# Mutating an antibody Fv against 2-hydroxy-3-oxopropionate reductase

The target was 2-hydroxy-3-oxopropionate reductase: MIVLPPSPDGGREVTIHGERAGTAYSLFDVMEYLHRAGLPAEDMAVDDPELIEWRGGGPYDWDGSA

The starting Fv, numbered sequentially along each chain: VH: QVQLVQSGAEVKKPGASVKVSCKGSGYTFTDSYIHWVRQAPGQRLEWIGEIDVSDGYTLYNQKFKGRVTLTVDISASTAYMELSSLRSEDTAVYYCARLPSPSRSKYLDIWGQGTLVTVSS VL: DVVMTQSPLSLPVTPGEPASISCRSSQSRLSPLGSTYLNWYLQKPGQSPQLLIYGVSNRASGVPDRFSGSGSGTDFTLKISRVEAEDVGVYYCMQLSVPQSTFGQGTKVEIK

Backbone model:
Amino acid sequence: MIVLPPSPDGGREVTIHGERAGTAYSLFDVMEYLHRAGLPAEDMAVDDPELIEWRGGGPYDWDGSA
Amino acid sequence: QVQLVQSGAEVKKPGASVKVSCKGSGYTFTDSYIHWVRQAPGQRLEWIGEIDVSDGYTLYNQKFKGRVTLTVDISASTAYMELSSLRSEDTAVYYCARLPSPSRSKYLDIWGQGTLVTVSS
Amino acid sequence: DVVMTQSPLSLPVTPGEPASISCRSSQSRLSPLGSTYLNWYLQKPGQSPQLLIYGVSNRASGVPDRFSGSGSGTDFTLKISRVEAEDVGVYYCMQLSVPQSTFGQGTKVEIK
């Protein structure tokens, strides 16, 4: 999963294997996109680099100021 | 003004099914998830599952997966919980609760009044 | 799975005195999701649960400032600075998570 930098509205685009999954507004939404895709959301940490690549900010940057 | 109003109490026999309704009013129903929580007499709150009202996607507590089905009827602003193969230990008050979406914060802010389901032979 | 453990389970209080309720997650490592979505609910006798605190420390609308939440990692606390008679009921912590959310056992607060 790749999580793009926050847009000005605080949303971050999410892709899984090169396909758009949607827009996330929180860590909860990211975990939900993983679960919807059949990935092991219940077994992961948000900082696991093998599952989630965070671009332009970490898992806690949602305000779009970065 | 924001309300969740649930269907009335039910008495069921073991092996039957029950379908509880939860009607939302005073807000845009599709801008929410509906969570379902139960409480057996004298027991803790127990999370059953949730449904994204916008697209019908569900998460279930593994304990209930296979017996519980959550659905929505957007045109009626109503969520449903159906629990099958009822047992005496399913006797509880069943609540629906709203999670506003989209939102950075995640919390259940409005709760229904509860629906007593009694399972007895 | 995650277990949320509350202490004490029963808390008799005198009106006007402080009260403190502990909630602990069975996750021994810091989980950003777990610590971000920890909420507190009050269920007054004969009523549905109502939201008190969300996101560890944020008071819900209409909740008096005598209620405060704190904590991090696996350990969280709800405090009532001066208990009033209307504060009786069962207090629950809740971790909202994917794929499952979990409540604590509840803490029954009552006037002695």

Every structure and every effect on binding described here was computed from a model of the interface, and none was measured.

## VH L59H and VL P99V

The first variant combined VH L59H with VL P99V. VH L59, in CDR-H2, grazed target E32 and H35, while VL P99, in CDR-L3, grazed target H35 and E42. The pair was predicted to impair binding severely, and the starting design remained the baseline. The variant could not be placed reliably on the target, so no contacts explain the loss.

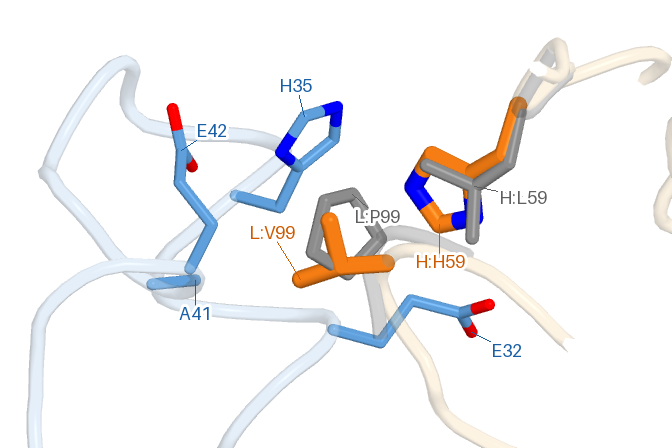
VL P99V and VH L59H overlaid on the earlier pose, with old side chains in gray, new ones in orange and target E32, H35, A41 and E42 in blue. The close-ups each come from a single predicted structure, whose polar contacts are dashed; the description keeps to bonds found in a majority of the models.

## VH Y57F and VL P32K

VH Y57F removed the hydroxyl from a CDR-H2 ring lying against target R36, and VL P32K replaced a CDR-L1 proline resting on target V46. Predicted binding was essentially unchanged, and the pair was not kept. VH F57 lay against target H35 and R36, and VL K32 against target Y60. The ring alone seemed sufficient to maintain the arginine contact.

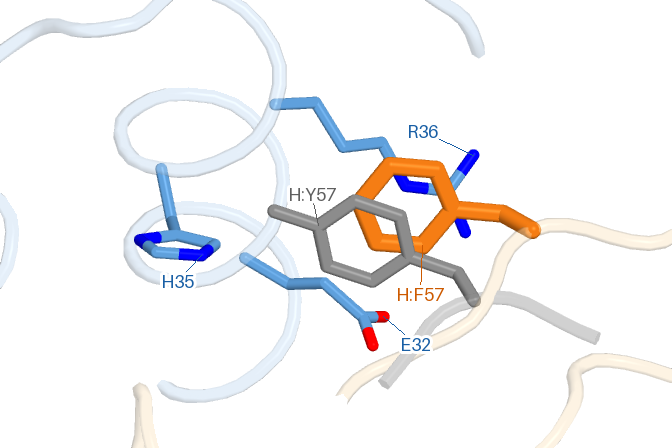
VH Y57F beside target E32, H35 and R36.

## VL G34Y

VL G34Y put a large aromatic side chain into CDR-L1, where glycine had made no consistent target contact. The modelled interaction got stronger, and this variant became the baseline. The tyrosine settled against target F28, probably covering more of a hydrophobic helix face already bordered by VL Y37 and V98.

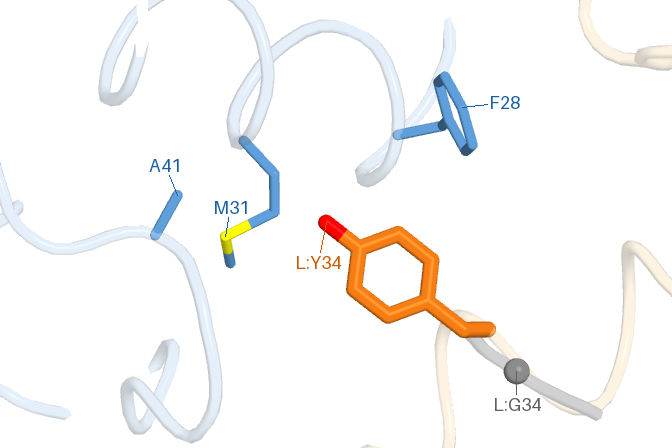
VL G34Y near target F28, M31 and A41, with the old binder overlaid on the new pose.

## VH Y33H and VH D55T

VH Y33H changed a CDR-H1 tyrosine that leaned on target E32 and hydrogen-bonded to both E32 and R36. VH D55T removed a CDR-H2 salt bridge to the same arginine. The modelled interaction held about level, and the baseline stood. Both new residues only skimmed the target, but VH D52 closed in on target R36 and VL V98 reached target M31, which may have compensated.

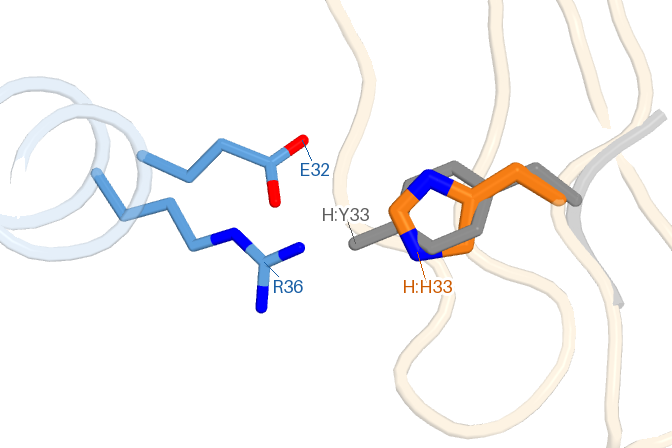
VH Y33H beside target E32 and R36.

## VH R104Y and VH K106W

VH R104Y and K106W exchanged two basic CDR-H3 residues for aromatics. The arginine had lain against target Y25 and W62 and hydrogen-bonded to the W62 backbone; the lysine had covered target F28 and formed a salt bridge with D29. The modelled interaction got much weaker, and the variant was dropped. It had no dependable pose. Lost charge pairing or excess bulk could have been responsible, and neither mutation can be blamed alone.

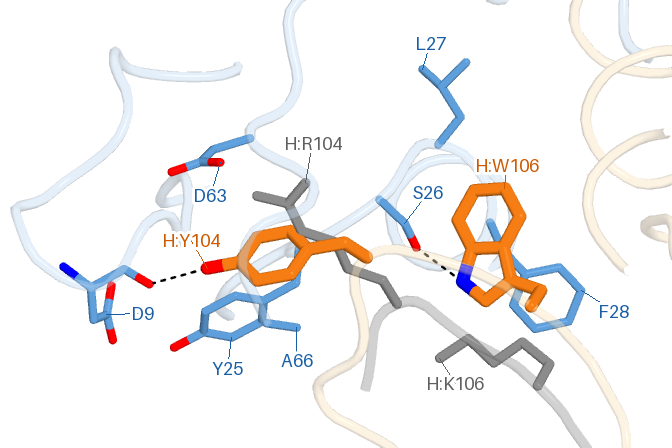
VH R104Y and K106W with target residues including D9, Y25, F28 and D63.

## VL L33W

VL L33W enlarged a CDR-L1 leucine seated on target L27, F28 and M31. It made little difference to predicted binding and was not retained. Tryptophan kept those neighbours and also reached target D43, forming a hydrogen bond. The site evidently had room for the ring, but the added contact brought no clear return.

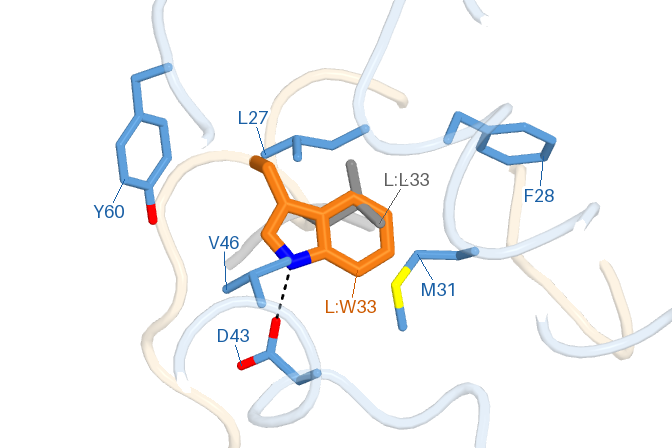
VL L33W among target L27, F28, M31, D43, V46 and Y60.

## VL P32K and VL L33I

VL P32K was next paired with VL L33I. In this baseline the proline had no persistent target contact, while the leucine touched target L27, F28 and M31. Together the mutations were predicted to improve binding, and both were carried forward. VL I33 sat against target L27, M31 and V46, whereas VL K32 found no regular partner. A better fit of the branched side chain, or a loop freed from proline, might explain the gain.

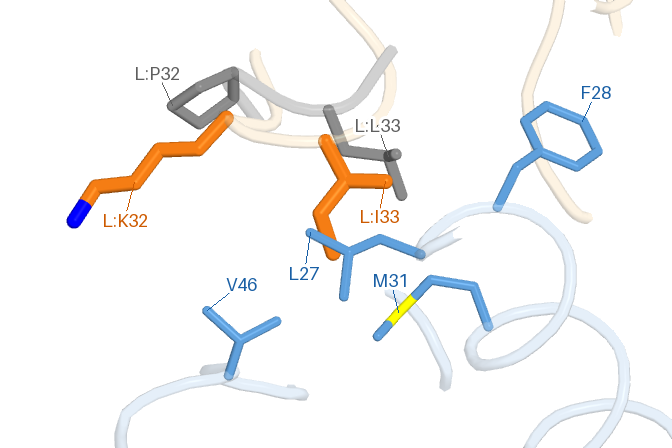
VL L33I and P32K near target L27, F28, M31 and V46.

## VH L59T

VH L59T put a smaller, polar residue where leucine had brushed target E32 and H35. Predicted binding hardly moved, so leucine stayed. Threonine made no lasting target contact, although contacts appeared elsewhere, including a hydrogen bond from VL Y34 to the target A41 backbone. The leucine's glancing contacts probably contributed little.

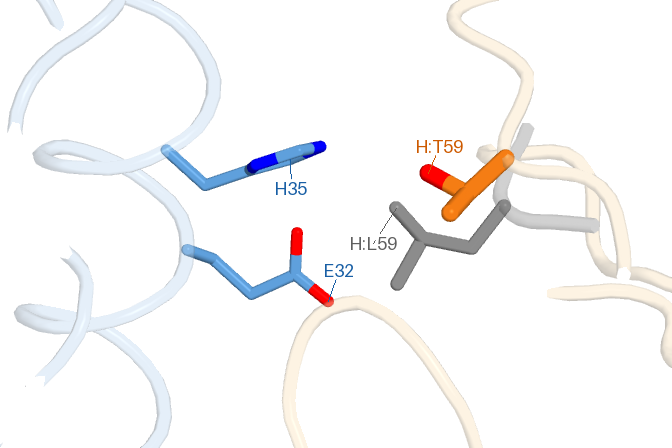
VH L59T beside target E32 and H35.

## VH Y57F and VL I33V

VH Y57F again altered the ring against target R36, while VL I33V shortened the side chain on target L27, M31 and V46. The modelled interaction was about as strong as before, and neither was adopted. VH F57 added target H35. VL V33 kept target L27 but traded M31 and V46 for D43, making a backbone hydrogen bond, and VL K32 formed a salt bridge with target D47. Polar gains may have offset the lost hydrophobic contact.

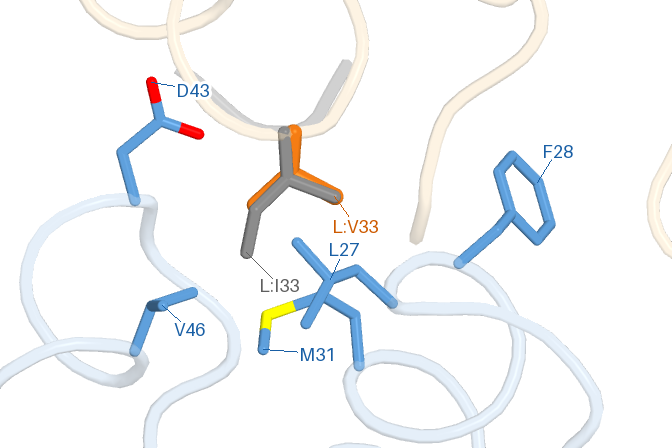
VL I33V among target L27, F28, M31, D43 and V46.

## VH S103T

VH S103T added a methyl group to a CDR-H3 serine at the fringe of target Y25 and D29. It was predicted to leave binding much as it was, and the baseline did not change. Threonine remained just as peripheral, so the methyl presumably had little to bury against, though neighbouring VH R104 regained contact with target W62.

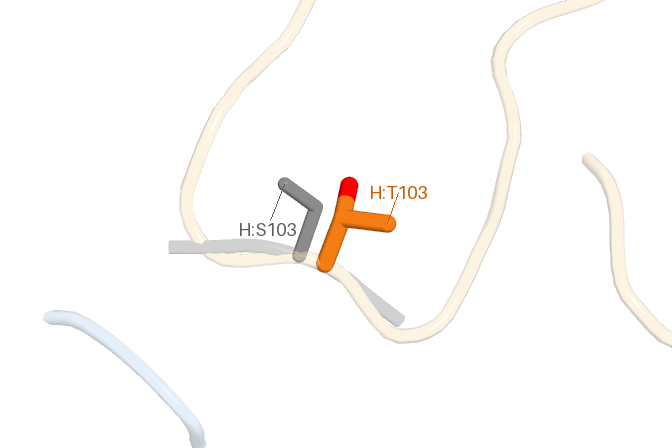
VH S103T, with no target residue near enough to be drawn.

## VL Y34S and VL L96R

VL Y34S removed the ring lying on target F28 and M31, and VL L96R put a charge in place of a CDR-L3 leucine that also touched F28. The combination was predicted to impair binding greatly and was discarded. Serine lost hold of the target, while arginine still reached F28. VL I33 came off target M31, and VH P102 off target Y25. Uncovering the hydrophobic patch and placing a charge against it were both plausible costs.

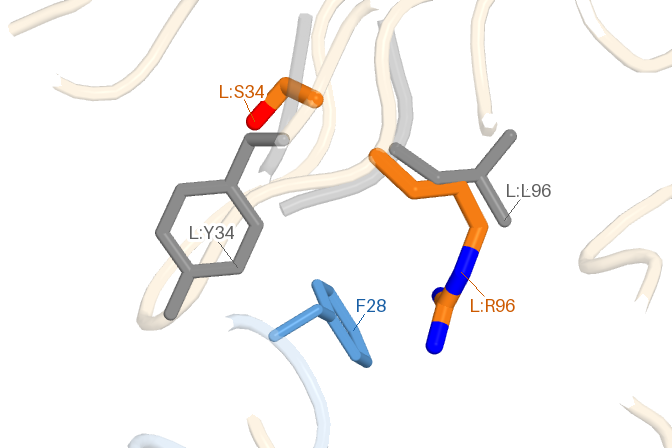
VL Y34S and L96R around target F28, with the old binder overlaid on the new pose.

## VH P102R and VL Y37F

VH P102R replaced a CDR-H3 proline resting on target Y25, and VL Y37F took the hydroxyl off a CDR-L1 ring against target F28. The modelled interaction strengthened, and both entered the baseline.

VH R102 kept the contact with target Y25, hydrogen-bonded to it and formed a salt bridge with target D9. VL F37 stayed on target F28. Elsewhere, VL Y34 engaged target A41 and its backbone, while VH Y33 lost its hydrogen bond to target E32. The arginine's reach to an acidic loop residue is an appealing explanation, but it was not tested alone.

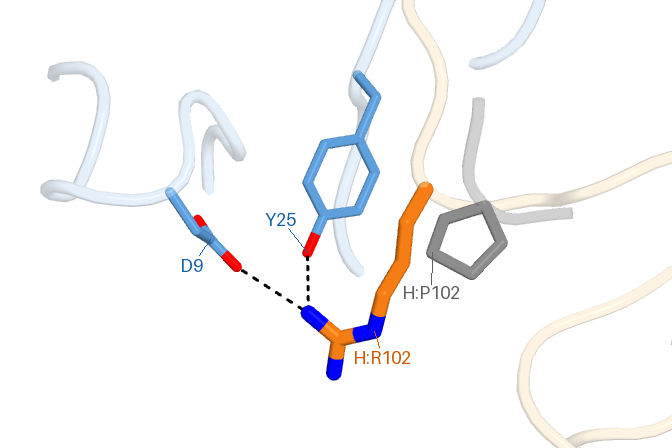
VH P102R beside target D9 and Y25.

## VH R102K and VL S97G

VH R102K substituted lysine for the arginine engaging target D9 and Y25, and VL S97G removed a CDR-L3 side chain that skimmed target F28. Predicted binding stayed roughly the same, and the baseline was retained. Lysine still lay against target Y25 but made neither the salt bridge nor the hydrogen bond, suggesting that those bonds were not essential to the preceding gain.

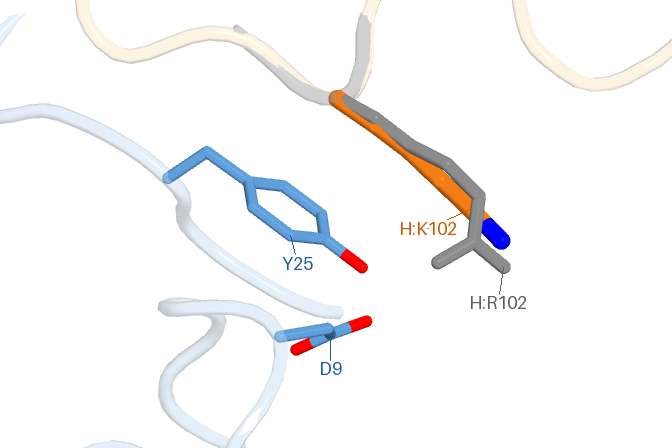
VH R102K beside target D9 and Y25.

## VH R104P

VH R104P put proline in place of the CDR-H3 arginine that leaned on target W62. The modelled interaction was little affected, and the mutation was not kept. Proline only brushed target Y25 and S26. In this baseline, both the arginine's charge and its tryptophan contact appeared dispensable.

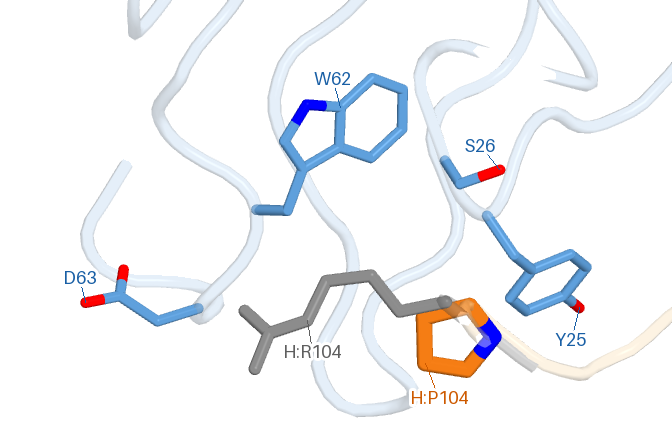
VH R104P near target Y25, S26, W62 and D63.

## VL Y34P

VL Y34P replaced the tyrosine that covered target F28, M31 and A41 and hydrogen-bonded to the A41 backbone. It was predicted to impair binding, so tyrosine stayed. Proline touched target L27 instead, VL S31 lost its hydrogen bond to target D43, and VL I33 left target M31 and D43. Losing the ring and constraining the backbone probably shifted the way CDR-L1 sat.

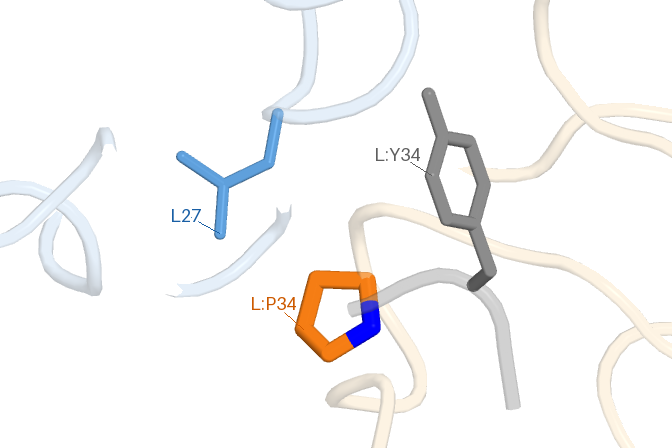
VL Y34P near target L27, with the old binder overlaid on the new pose.

## VH D55T

VH D55T, now on its own, removed the carboxylate paired with target R36. There was no appreciable change in predicted binding, and aspartate was retained. Threonine made only marginal contact with the arginine. The salt bridge may have been redundant, since VH D52 offered the same target residue another acidic partner.

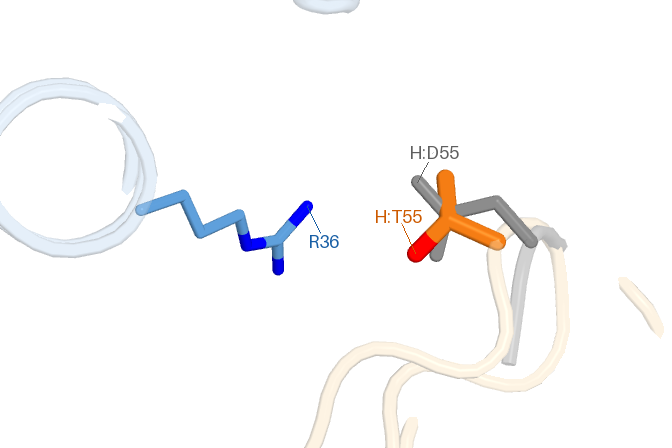
VH D55T beside target R36.

## VL V98Y

VL V98Y enlarged a CDR-L3 valine nestled among target F28, M31, E32, H35 and A41. The modelled interaction got weaker, and the variant was set aside. Of those neighbours, tyrosine kept only H35. VL Y34 switched its hydrogen bond from target A41 to H35, and VL I33 lost target D43 and V46. The ring was probably too large for the space that valine filled.

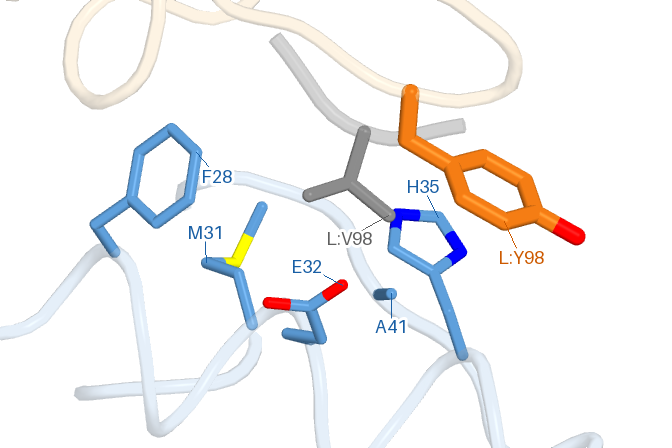
VL V98Y among target F28, M31, E32, H35 and A41.

## VH Y33N and VL L96T

VH Y33N shortened the residue that lay on target E32 and hydrogen-bonded to R36, while VL L96T made a neighbour of target F28 smaller and more polar. The pair was predicted to impair binding sharply and was rejected. Asparagine scarcely reached target E32, although threonine still touched F28. VL Y34 lost target A41, and VL V98 lost target M31. Shrinking both side chains may have loosened the fit along the helix, but their effects could not be separated.

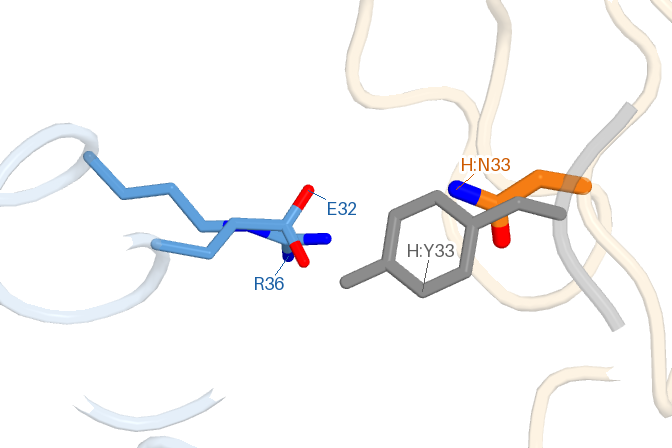
VH Y33N beside target E32 and R36.

## The final design

The best design carried VL G34Y, then VL P32K with L33I, then VH P102R with VL Y37F. It was predicted to bind far better than the start, with a confidently modelled interface.

Its sequence: VH: QVQLVQSGAEVKKPGASVKVSCKGSGYTFTDSYIHWVRQAPGQRLEWIGEIDVSDGYTLYNQKFKGRVTLTVDISASTAYMELSSLRSEDTAVYYCARLPSRSRSKYLDIWGQGTLVTVSS VL: DVVMTQSPLSLPVTPGEPASISCRSSQSRLSKIYSTFLNWYLQKPGQSPQLLIYGVSNRASGVPDRFSGSGSGTDFTLKISRVEAEDVGVYYCMQLSVPQSTFGQGTKVEIK

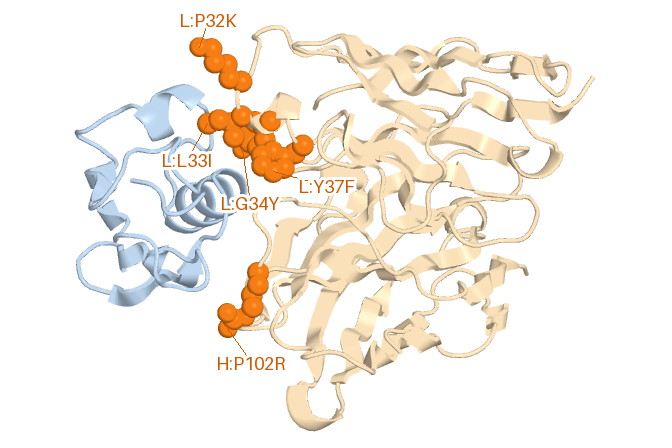
The whole final complex, with the target in pale blue, the binder in pale orange and side chains that differ from the start as orange spheres.

## What this target wants from a binder

The predictions favored close, largely hydrophobic coverage of target L27, F28 and M31. That meant tyrosine at VL 34, the only gain isolated by a single mutation, and a compact valine at VL 98, supported by leucine at VL 96 and an aromatic ring at VL 37. VL 33 accepted several hydrophobic side chains, with isoleucine favored in combination with VL K32.

Around that patch, the favored design matched the target's charges. VH K106 paired with target D29, VH R102 reached target D9 and Y25, and VH D52 and D55 met target R36, flanked by the rings of VH Y33 and Y57. Individual polar bonds seemed negotiable: variants with VH T55, K102 or P104 held their predicted binding.

The predictions argued against proline at VL 34 and a bulky ring at VL 98. They also disfavored variants with polar or charged residues at VL 96, small polar replacements for VL Y34 or VH Y33, aromatics at both VH 104 and 106, or VH L59H with VL P99V. Those warnings came from paired mutations, so the responsibility of each position remained uncertain.